The target was cytochrome b5 from leotiomyceta, possibly a single domain of the protein.

Target sequence: MADAKEFTFQEVSAHNTKKDLYMVIHDKVYDCTSFVDEHPGGEEVLLDVGGQDGTEAFEDVGHSDEAREILDGLLVGKLKRMVRRQITKSKSHDNSFSH

Starting minibinder sequence: SEAAAEAKLEEIKEEFVKDMDDILAKIDALKASGELSKEKLEELKEEAIKVFKKHRARMMEIFKYMPGTRKEFLKKYAGLVLGYMLKIWAAQ

Folding the sequences together gives this model.
């Protein structure tokens, strides 16, 4: 029995190719590669968004129980909780002078 | 300008949503009438791939000129892409 793997977002981000395409929904990591291989060109559709968090708009589509079961079948792990330290290296670039 | 690029991206996204909803409506109608065959579903999946590619090409042109728009827009777009693919492929 395998426990769910934990991934950093950096690790997930690297899975953005035709043979290895991950996405994050609600802090769960999904391998979407085989799902999109059913038709030629399906993987090109997800390539631009591969390795990304799709949570923001995912729920707006209105999914059936069957669609959620398909997604559950792609689960490969969960996103490691990242404690954000306050970043004192702000990008205090001079973009306030934009001419 | 970046504001104009963002407005165009939103327009493209709205058209993408409409096109995908039209395909789902066709699937739903064929299911309701008992006329959704394997062959018709595969045709509609191929239509969906064409819709994805069409709007992808339009978005990539915007990102080419205004690359700073890409990151925030893809946050909004990624979930729609995965969501519509799941919904169409679950129709089997």
């Amino acid at each position: 029995m395998a426990d769910a793997k934990e991934f950093t977002f950096q690790e997930v981000s690297a899975h953005n190719t035709k043979k290895d395409l991950y996405m994050v929904i609600h802090d769960k990591v999904y391998d979407c590669t085989s799902f999109v291989d059913e038709h030629p060109g399906g993987e090109e559709v997800l390539l631009d968004v591969g390795g990304q968090d799709g949570t923001e708009a995912f729920e707006d589509v209105g999914h059936s129980d069957e669609a959620r079961e398909i997604l559950d079948g792609l689960l490969v792990g969960k996103l490691k909780r990242m404690v954000r330290r306050q970043i004192t290296k702000s990008k205090s670039h001079d973009n306030s002078f934009s001419h | 300008s970046e504001a104009a690029a963002e407005a165009k991206l939103e327009e493209i996204k709205e058209e993408f949503v409409k096109d995908m909803d039209d395909i789902l409506a066709k699937i739903d109608a064929l299911k309701a009438s008992g006329e959704l065959s394997k062959e018709k579903l595969e045709e509609l999946k191929e239509e969906a791939i064409k819709v994805f590619k069409k709007h992808r090409a339009r978005m990539m042109e915007i990102f080419k000129y205004m690359p700073g728009t890409r990151k925030e827009f893809l946050k909004k777009y990624a979930g729609l892409v995965l969501g519509y693919m799941l919904k169409i492929w679950a129709a089997q």

All structures and binding effects described here were predicted by a model, and none is an experimental measurement.

## Candidate 1

The binder received two substitutions, E to A at position 42 and R to M at position 70. E42 had only grazed target H39, and R70 target D48. The modelled interaction got weaker, so the starting design was kept.

Neither new residue held a steady contact, and binder M60, L80 and M85 lost some packing. Removing a positive charge near acidic D48 may have contributed, though such marginal contacts explained little.

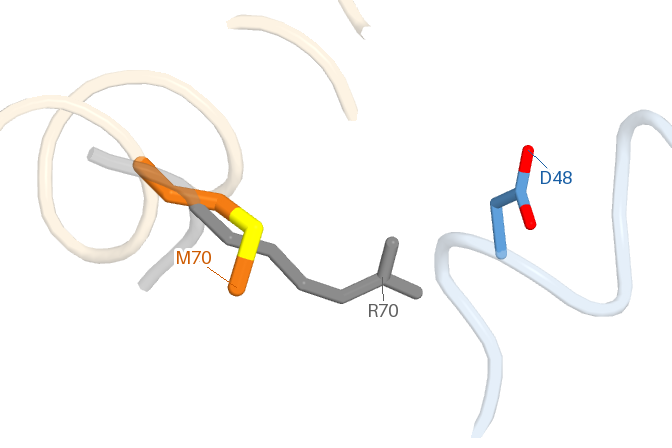
R70M beside target D48, with the old side chain gray, the new one orange and the target's residues blue. Dashes in these pictures mark polar contacts in a single prediction; the text counts only contacts that most of the models share.

## Candidate 2

This candidate changed L to P at position 82 and W to K at position 89, both in the binder's third helix. L82 had packed against target M23, I25 and F58, and W89 against F35 and H39. It was expected to be a much weaker binder and was dropped.

No reliable bound arrangement emerged. Proline lacks the backbone NH that a helix needs and may have distorted this one, though the lysine's share was unknown.

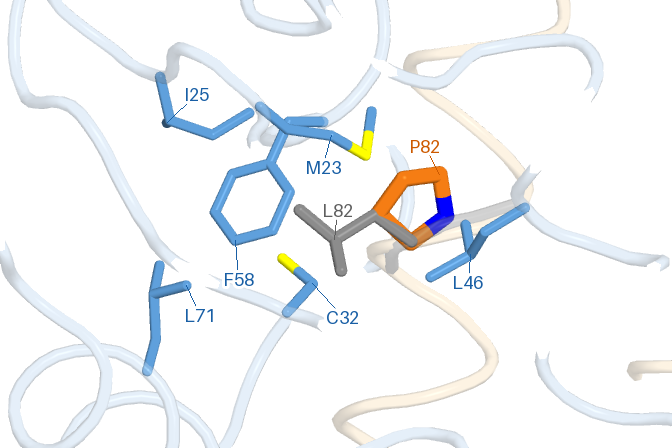
L82P overlaid on the earlier pose, near target M23, I25 and F58.

## Candidate 3

R went to F at position 56, in the second helix, and A to F at position 78, in the third. R56 had formed a salt bridge with target D48, and A78 had rested on V49. The modelled interaction became far weaker, and neither substitution was kept.

The binder could not be placed with confidence. Losing the charge pair, crowding a site suited to alanine, or both could have been responsible.

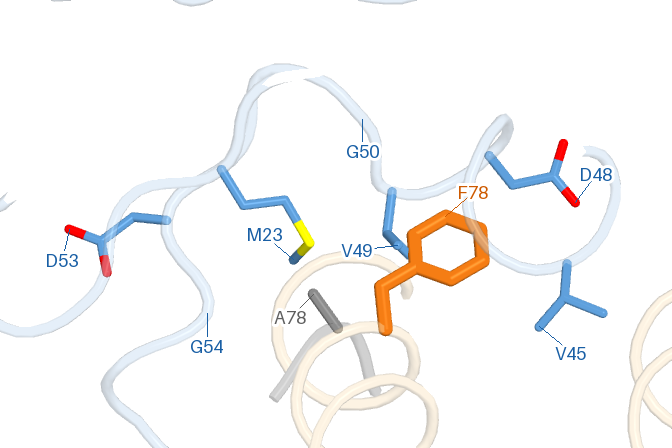
A78F overlaid on the earlier pose, near target V45, D48 and V49.

## Candidate 4

The substitutions were L to F at position 82 and K to E at position 87. L82 had touched target M23, I25 and F58, while K87 had hydrogen-bonded to the backbone of V61 and G62. The modelled interaction got much stronger, and this became the best design so far.

F82 packed against target M23, C32 and F35. E87 hydrogen-bonded to H63 and S64, including the S64 backbone. Binder R56 also gained a salt bridge to target E44 as binder K53 lost its own. The ring probably filled the hydrophobic pocket better, and the carboxylate suited the loop's hydrogen-bond donors, but the credit could not be divided.

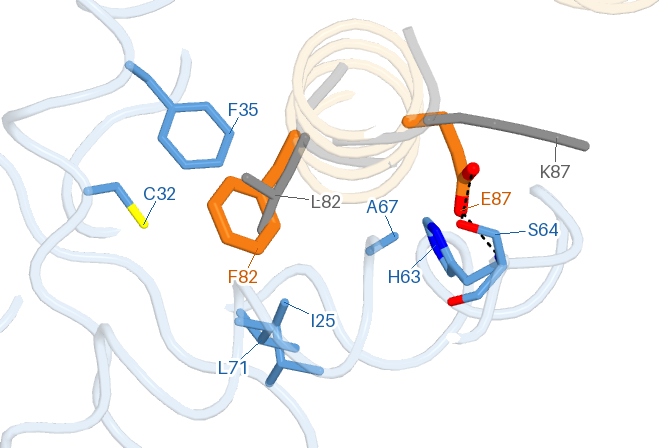
L82F and K87E with target C32, F35, H63 and S64.

## Candidate 5

Here R became L at position 56, and V became A at position 81. R56 had bridged to target E44 and D48, and V81 had packed on V45 and V49. A much weaker binder was predicted, leaving candidate 4 in place.

L56 touched target E44 and V45 but could form no salt bridges, and A81 had no lasting contact. Both the lost charge pairing and the lost hydrophobic packing were plausible causes.

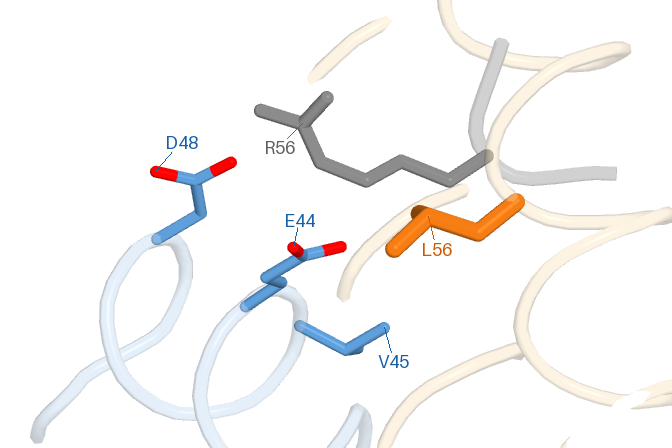
R56L with target E44, V45 and D48.

## Candidate 6

F was replaced by M at position 52, and W by R at position 89. F52 had lain against target V45, and W89 against S34, F35, E38, I70 and L74. The modelled interaction strengthened, and both substitutions were carried forward.

M52 stayed on V45. R89 still packed on target F35, E38 and I70, adding a hydrogen bond to S34 and a salt bridge to E38. Binder K45 also reached target E38 and H39. Arginine's long stem and charged tip seemed suited to this partly nonpolar, partly acidic patch, although M52 may have helped too.

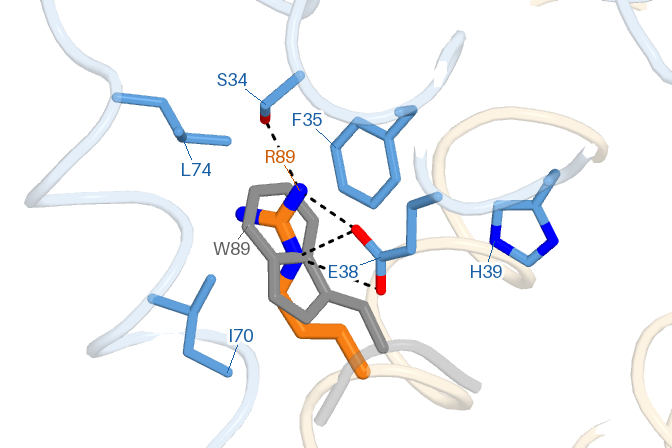
W89R with target S34, F35, E38 and I70.

## Candidate 7

The only substitution was K to Y at position 45, in the second helix. K45 had touched target E38 and H39 and hydrogen-bonded to the E38 backbone. This was expected to be a weaker binder, so candidate 6 remained the best design so far.

Y45 kept only H39, with which binder I49, M85 and I88 all lost contact. A flexible, positive side chain apparently fitted this acidic edge better than a rigid ring.

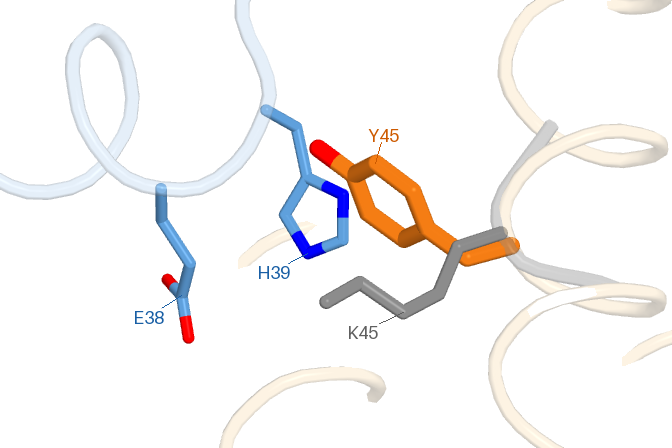
K45Y with target E38 and H39.

## Candidate 8

This candidate combined L to E at position 80 with F to W at position 82. L80 had packed on target A57, and F82 had settled among M23, I25, C32, F35, F58, L71 and L74. The modelled interaction weakened sharply, and both were discarded.

The prediction gave no dependable pose. Tryptophan may have been too large for the pocket, and glutamate may have been repelled by nearby target D60.

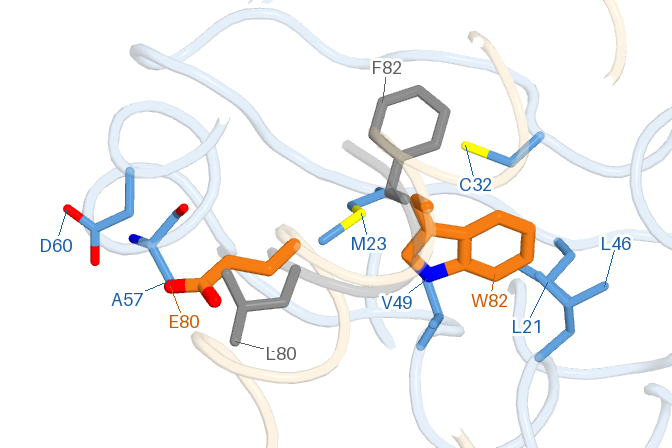
F82W and L80E overlaid on the earlier pose, near target M23, C32, A57 and D60.

## Candidate 9

L changed to V at position 80, and M to E at position 85. L80 had touched target A57, and M85 had packed against F35, H39 and L46. The result was expected to be a far weaker binder and was set aside.

V80 and E85 kept those partners, and E85 added a hydrogen bond to target H39, while binder K45 lost its hold on E38 and H39. Burying a carboxylate beside F35 and L46 probably cost more than that bond returned, though valine's poorer fit to helices could also have mattered.

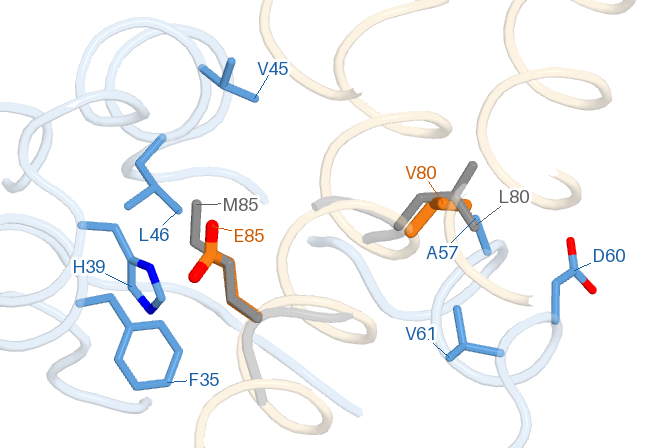
M85E and L80V with target F35, H39, L46 and A57.

## Candidate 10

The binder took I to L at position 49 and L to K at position 86. I49 had contacted target H39 and G42, and L86 had lain among F35, F58, A67, I70 and L71. The modelled interaction was much weaker, and the pair was not retained.

No trustworthy complex was obtained. A charge in the hydrophobic site around position 86 seemed a likelier cause than the mild change at 49.

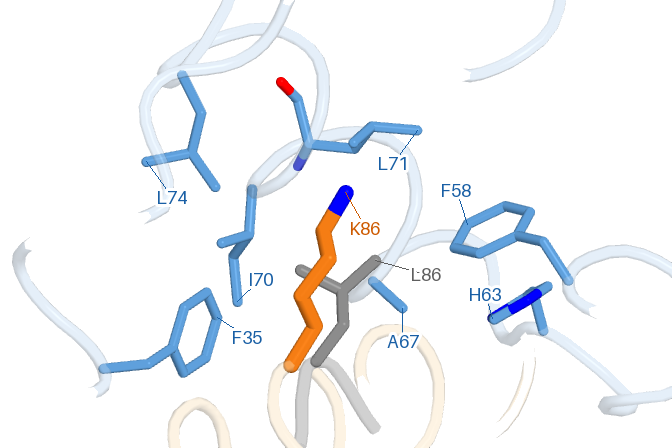
L86K overlaid on the earlier pose, near target F35, F58, I70 and L71.

## Candidate 11

Next came L to I at position 86 and E to S at position 87. L86 had occupied that same hydrophobic site, and E87 had hydrogen-bonded to target H63 and S64. The modelled interaction was essentially unchanged, so candidate 6 stayed.

I86 kept all of leucine's partners, while S87 only brushed target V61, H63 and A67. Binder K76, Y77 and F82 gained contacts. Either those compensated, or the E87 hydrogen bonds mattered less than they appeared to.

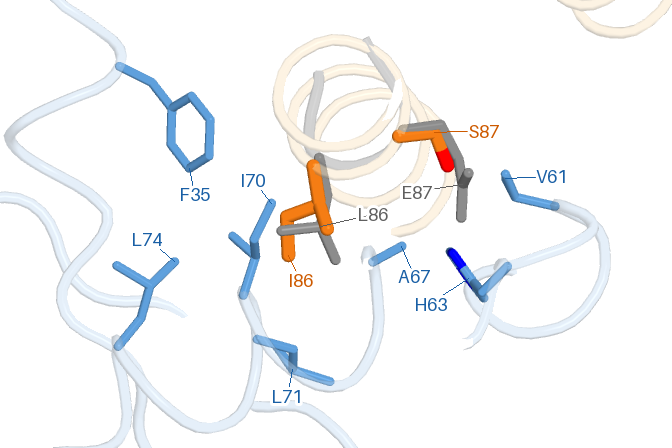
L86I and E87S with target F35, H63, A67 and I70.

## Candidate 12

F became M at position 82, and R became F at position 89. F82 had filled the pocket around target M23, F35 and F58, and R89 had bonded to S34 and E38. A weaker binder was predicted, and neither substitution was adopted.

M82 reached target M23, C32 and F35 but no longer I25, F58, L71 or L74. F89 packed on F35 and H39 without polar bonds. A less completely filled pocket was a plausible cause, though position 89 may have shared in it.

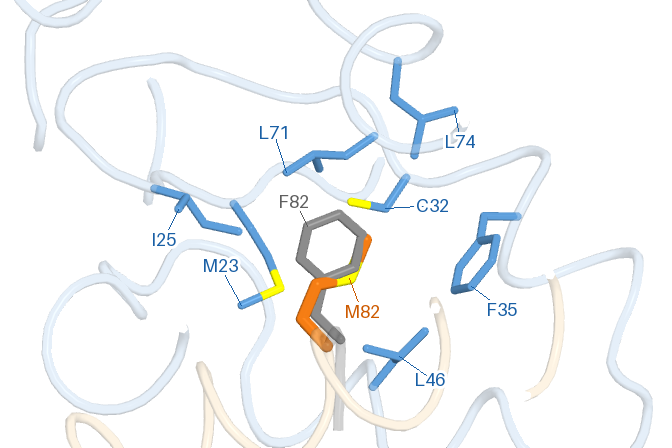
F82M with target M23, I25, C32 and F35.

## Candidate 13

This candidate carried I to Y at position 49 and R to L at position 89. I49 had packed on target H39 and G42. R89 had bonded to S34 and E38 and touched F35 and I70. It was expected to bind about as well as candidate 6, which was kept.

Y49 hydrogen-bonded to target H39 and touched G41, while L89 packed on F35, E38 and H39. The salt bridge at 89 thus seemed dispensable, at least with tyrosine there to offset it.

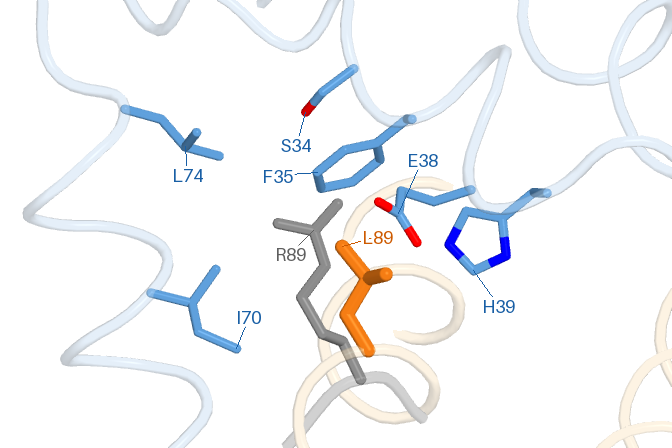
R89L with target F35, E38 and H39.

## Candidate 14

The substitutions were E to Q at position 87 and I to N at position 88. E87 had bonded to target H63 and S64, and I88 had packed on H39. The modelled interaction got far weaker, and both were dropped.

Q87 kept its bonds to H63 and the S64 backbone, and N88 still touched H39, although binder K45 lost target E38 and H39. These shifts hardly explained so large an effect. Since serine had been tolerated at 87, suspicion fell on asparagine, which is polar and a poor helix former.

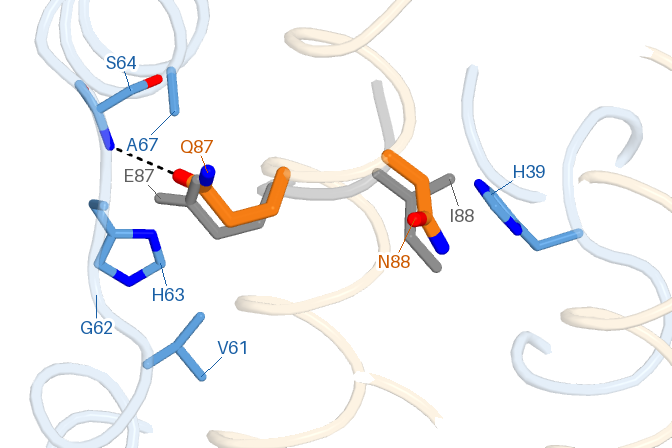
E87Q and I88N with target H39, H63 and S64.

## Candidate 15

F was changed to P at position 82 alone. Its ring had contacted target M23, I25, C32, F35, F58, L71 and L74. The candidate was expected to be a much weaker binder and was discarded.

Its placement on the target was uncertain. Proline here was damaging by itself, probably because it both emptied the pocket and disturbed the helix.

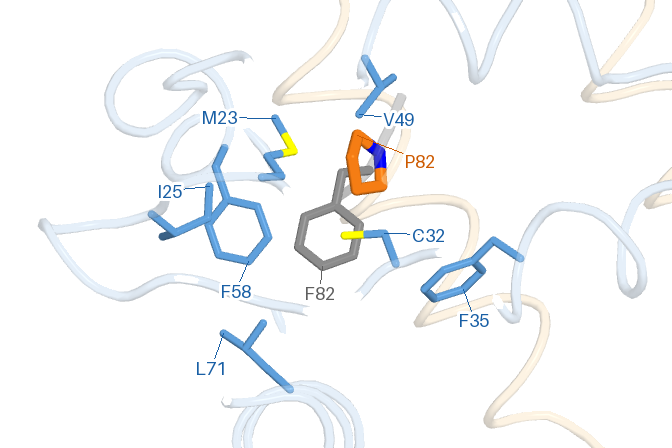
F82P overlaid on the earlier pose, near target M23, F35 and F58.

## Candidate 16

The single substitution was G to F at position 79, in the third helix. G79 had made only glancing contact with target M23, G54, A57 and F58. The modelled interaction weakened, so glycine stayed.

F79 packed against target M23, V49, Q52, D53, G54 and A57, but binder A78 and L80 lost their contacts with Q52 and A57. The ring may have propped the helix away from the surface.

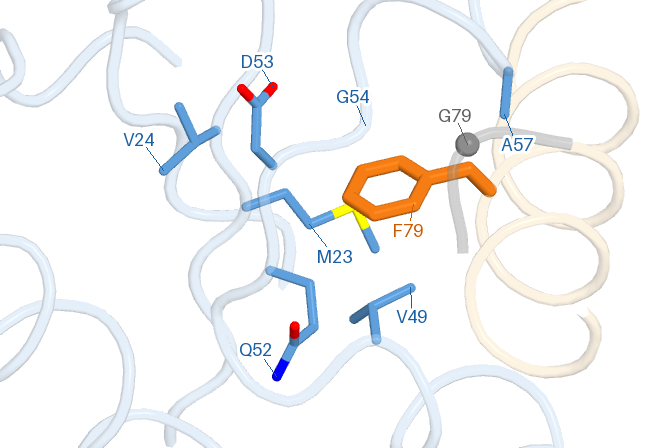
G79F with target M23, V49, Q52 and A57.

## Candidate 17

M was replaced by L at position 85, where methionine had packed against target F35, H39 and L46. This was expected to be a stronger binder, and it became the best design so far.

L85 had the same partners, while binder I88 and R89 lost some packing, so the contacts did not explain the gain. Leucine may have filled the site with less loss of side-chain freedom.

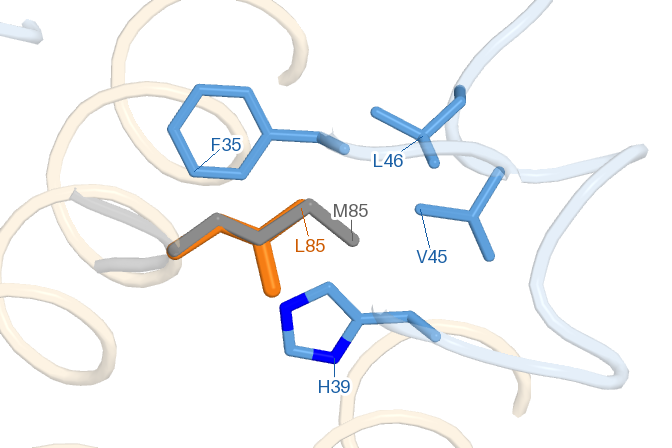
M85L with target F35, H39 and L46.

## Candidate 18

A went to W at position 78, and G to L at position 83. A78 had touched target Q52, and G83 had skimmed F58, V61 and H63. The modelled interaction became much weaker, and neither was kept.

W78 packed on target D48, V49 and Q52, and L83 on F58, V61 and H63. However, binder Y77, F82 and Y84 lost contact with target D48, L74 and V61, respectively. Added bulk on this close-fitting face probably unseated the helix.

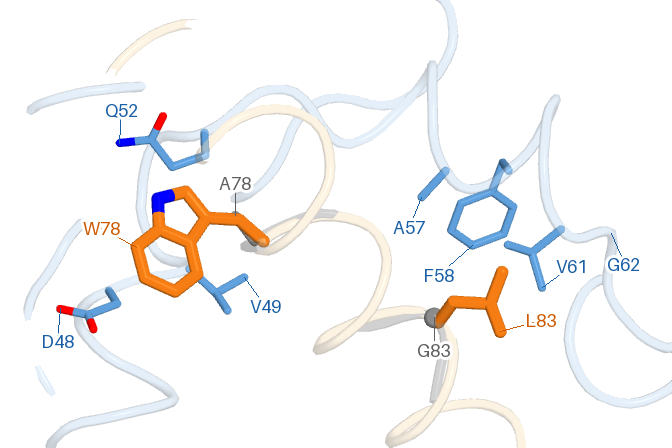
A78W and G83L with target D48, Q52, F58 and V61.

## The resulting design

Candidate 17 was the best overall, carrying F52M, L82F, M85L, K87E and W89R. It was expected to be a far stronger binder than the starting design, and its interface was predicted with confidence.

Final sequence: SEAAAEAKLEEIKEEFVKDMDDILAKIDALKASGELSKEKLEELKEEAIKVMKKHRARMMEIFKYMPGTRKEFLKKYAGLVFGYLLEIRAAQ

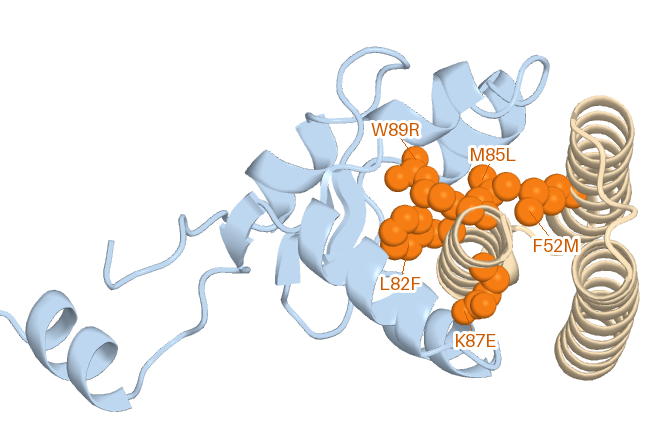
The whole final complex, with the target pale blue, the binder pale orange and the side chains that differ from the start as orange spheres.

## What the target wants

The predictions favored a hydrophobic core on the binder's third helix: phenylalanine at 82 in the pocket lined by target M23, F35 and F58, leucine at 85 against F35, H39 and L46, and leucine or isoleucine at 86 against I70 and L71. Binder V81 and M52 covered target V45.

Around that core, they favored positive side chains facing the target's acidic residues, with binder K45 near E38 and R56 pairing with E44 and D48. Binder R89, bridging to target E38, and E87, bonding to H63 and S64, fitted well, although each could be replaced alongside a second substitution with little predicted change.

The predictions argued most directly against proline at 82, tyrosine at 45 and phenylalanine at 79. Evidence from paired substitutions also disfavored charges at 85 or 86, tryptophan at 82, asparagine at 88, and bulky residues at 78 or 83, where small side chains probably let the helix lie close to the target.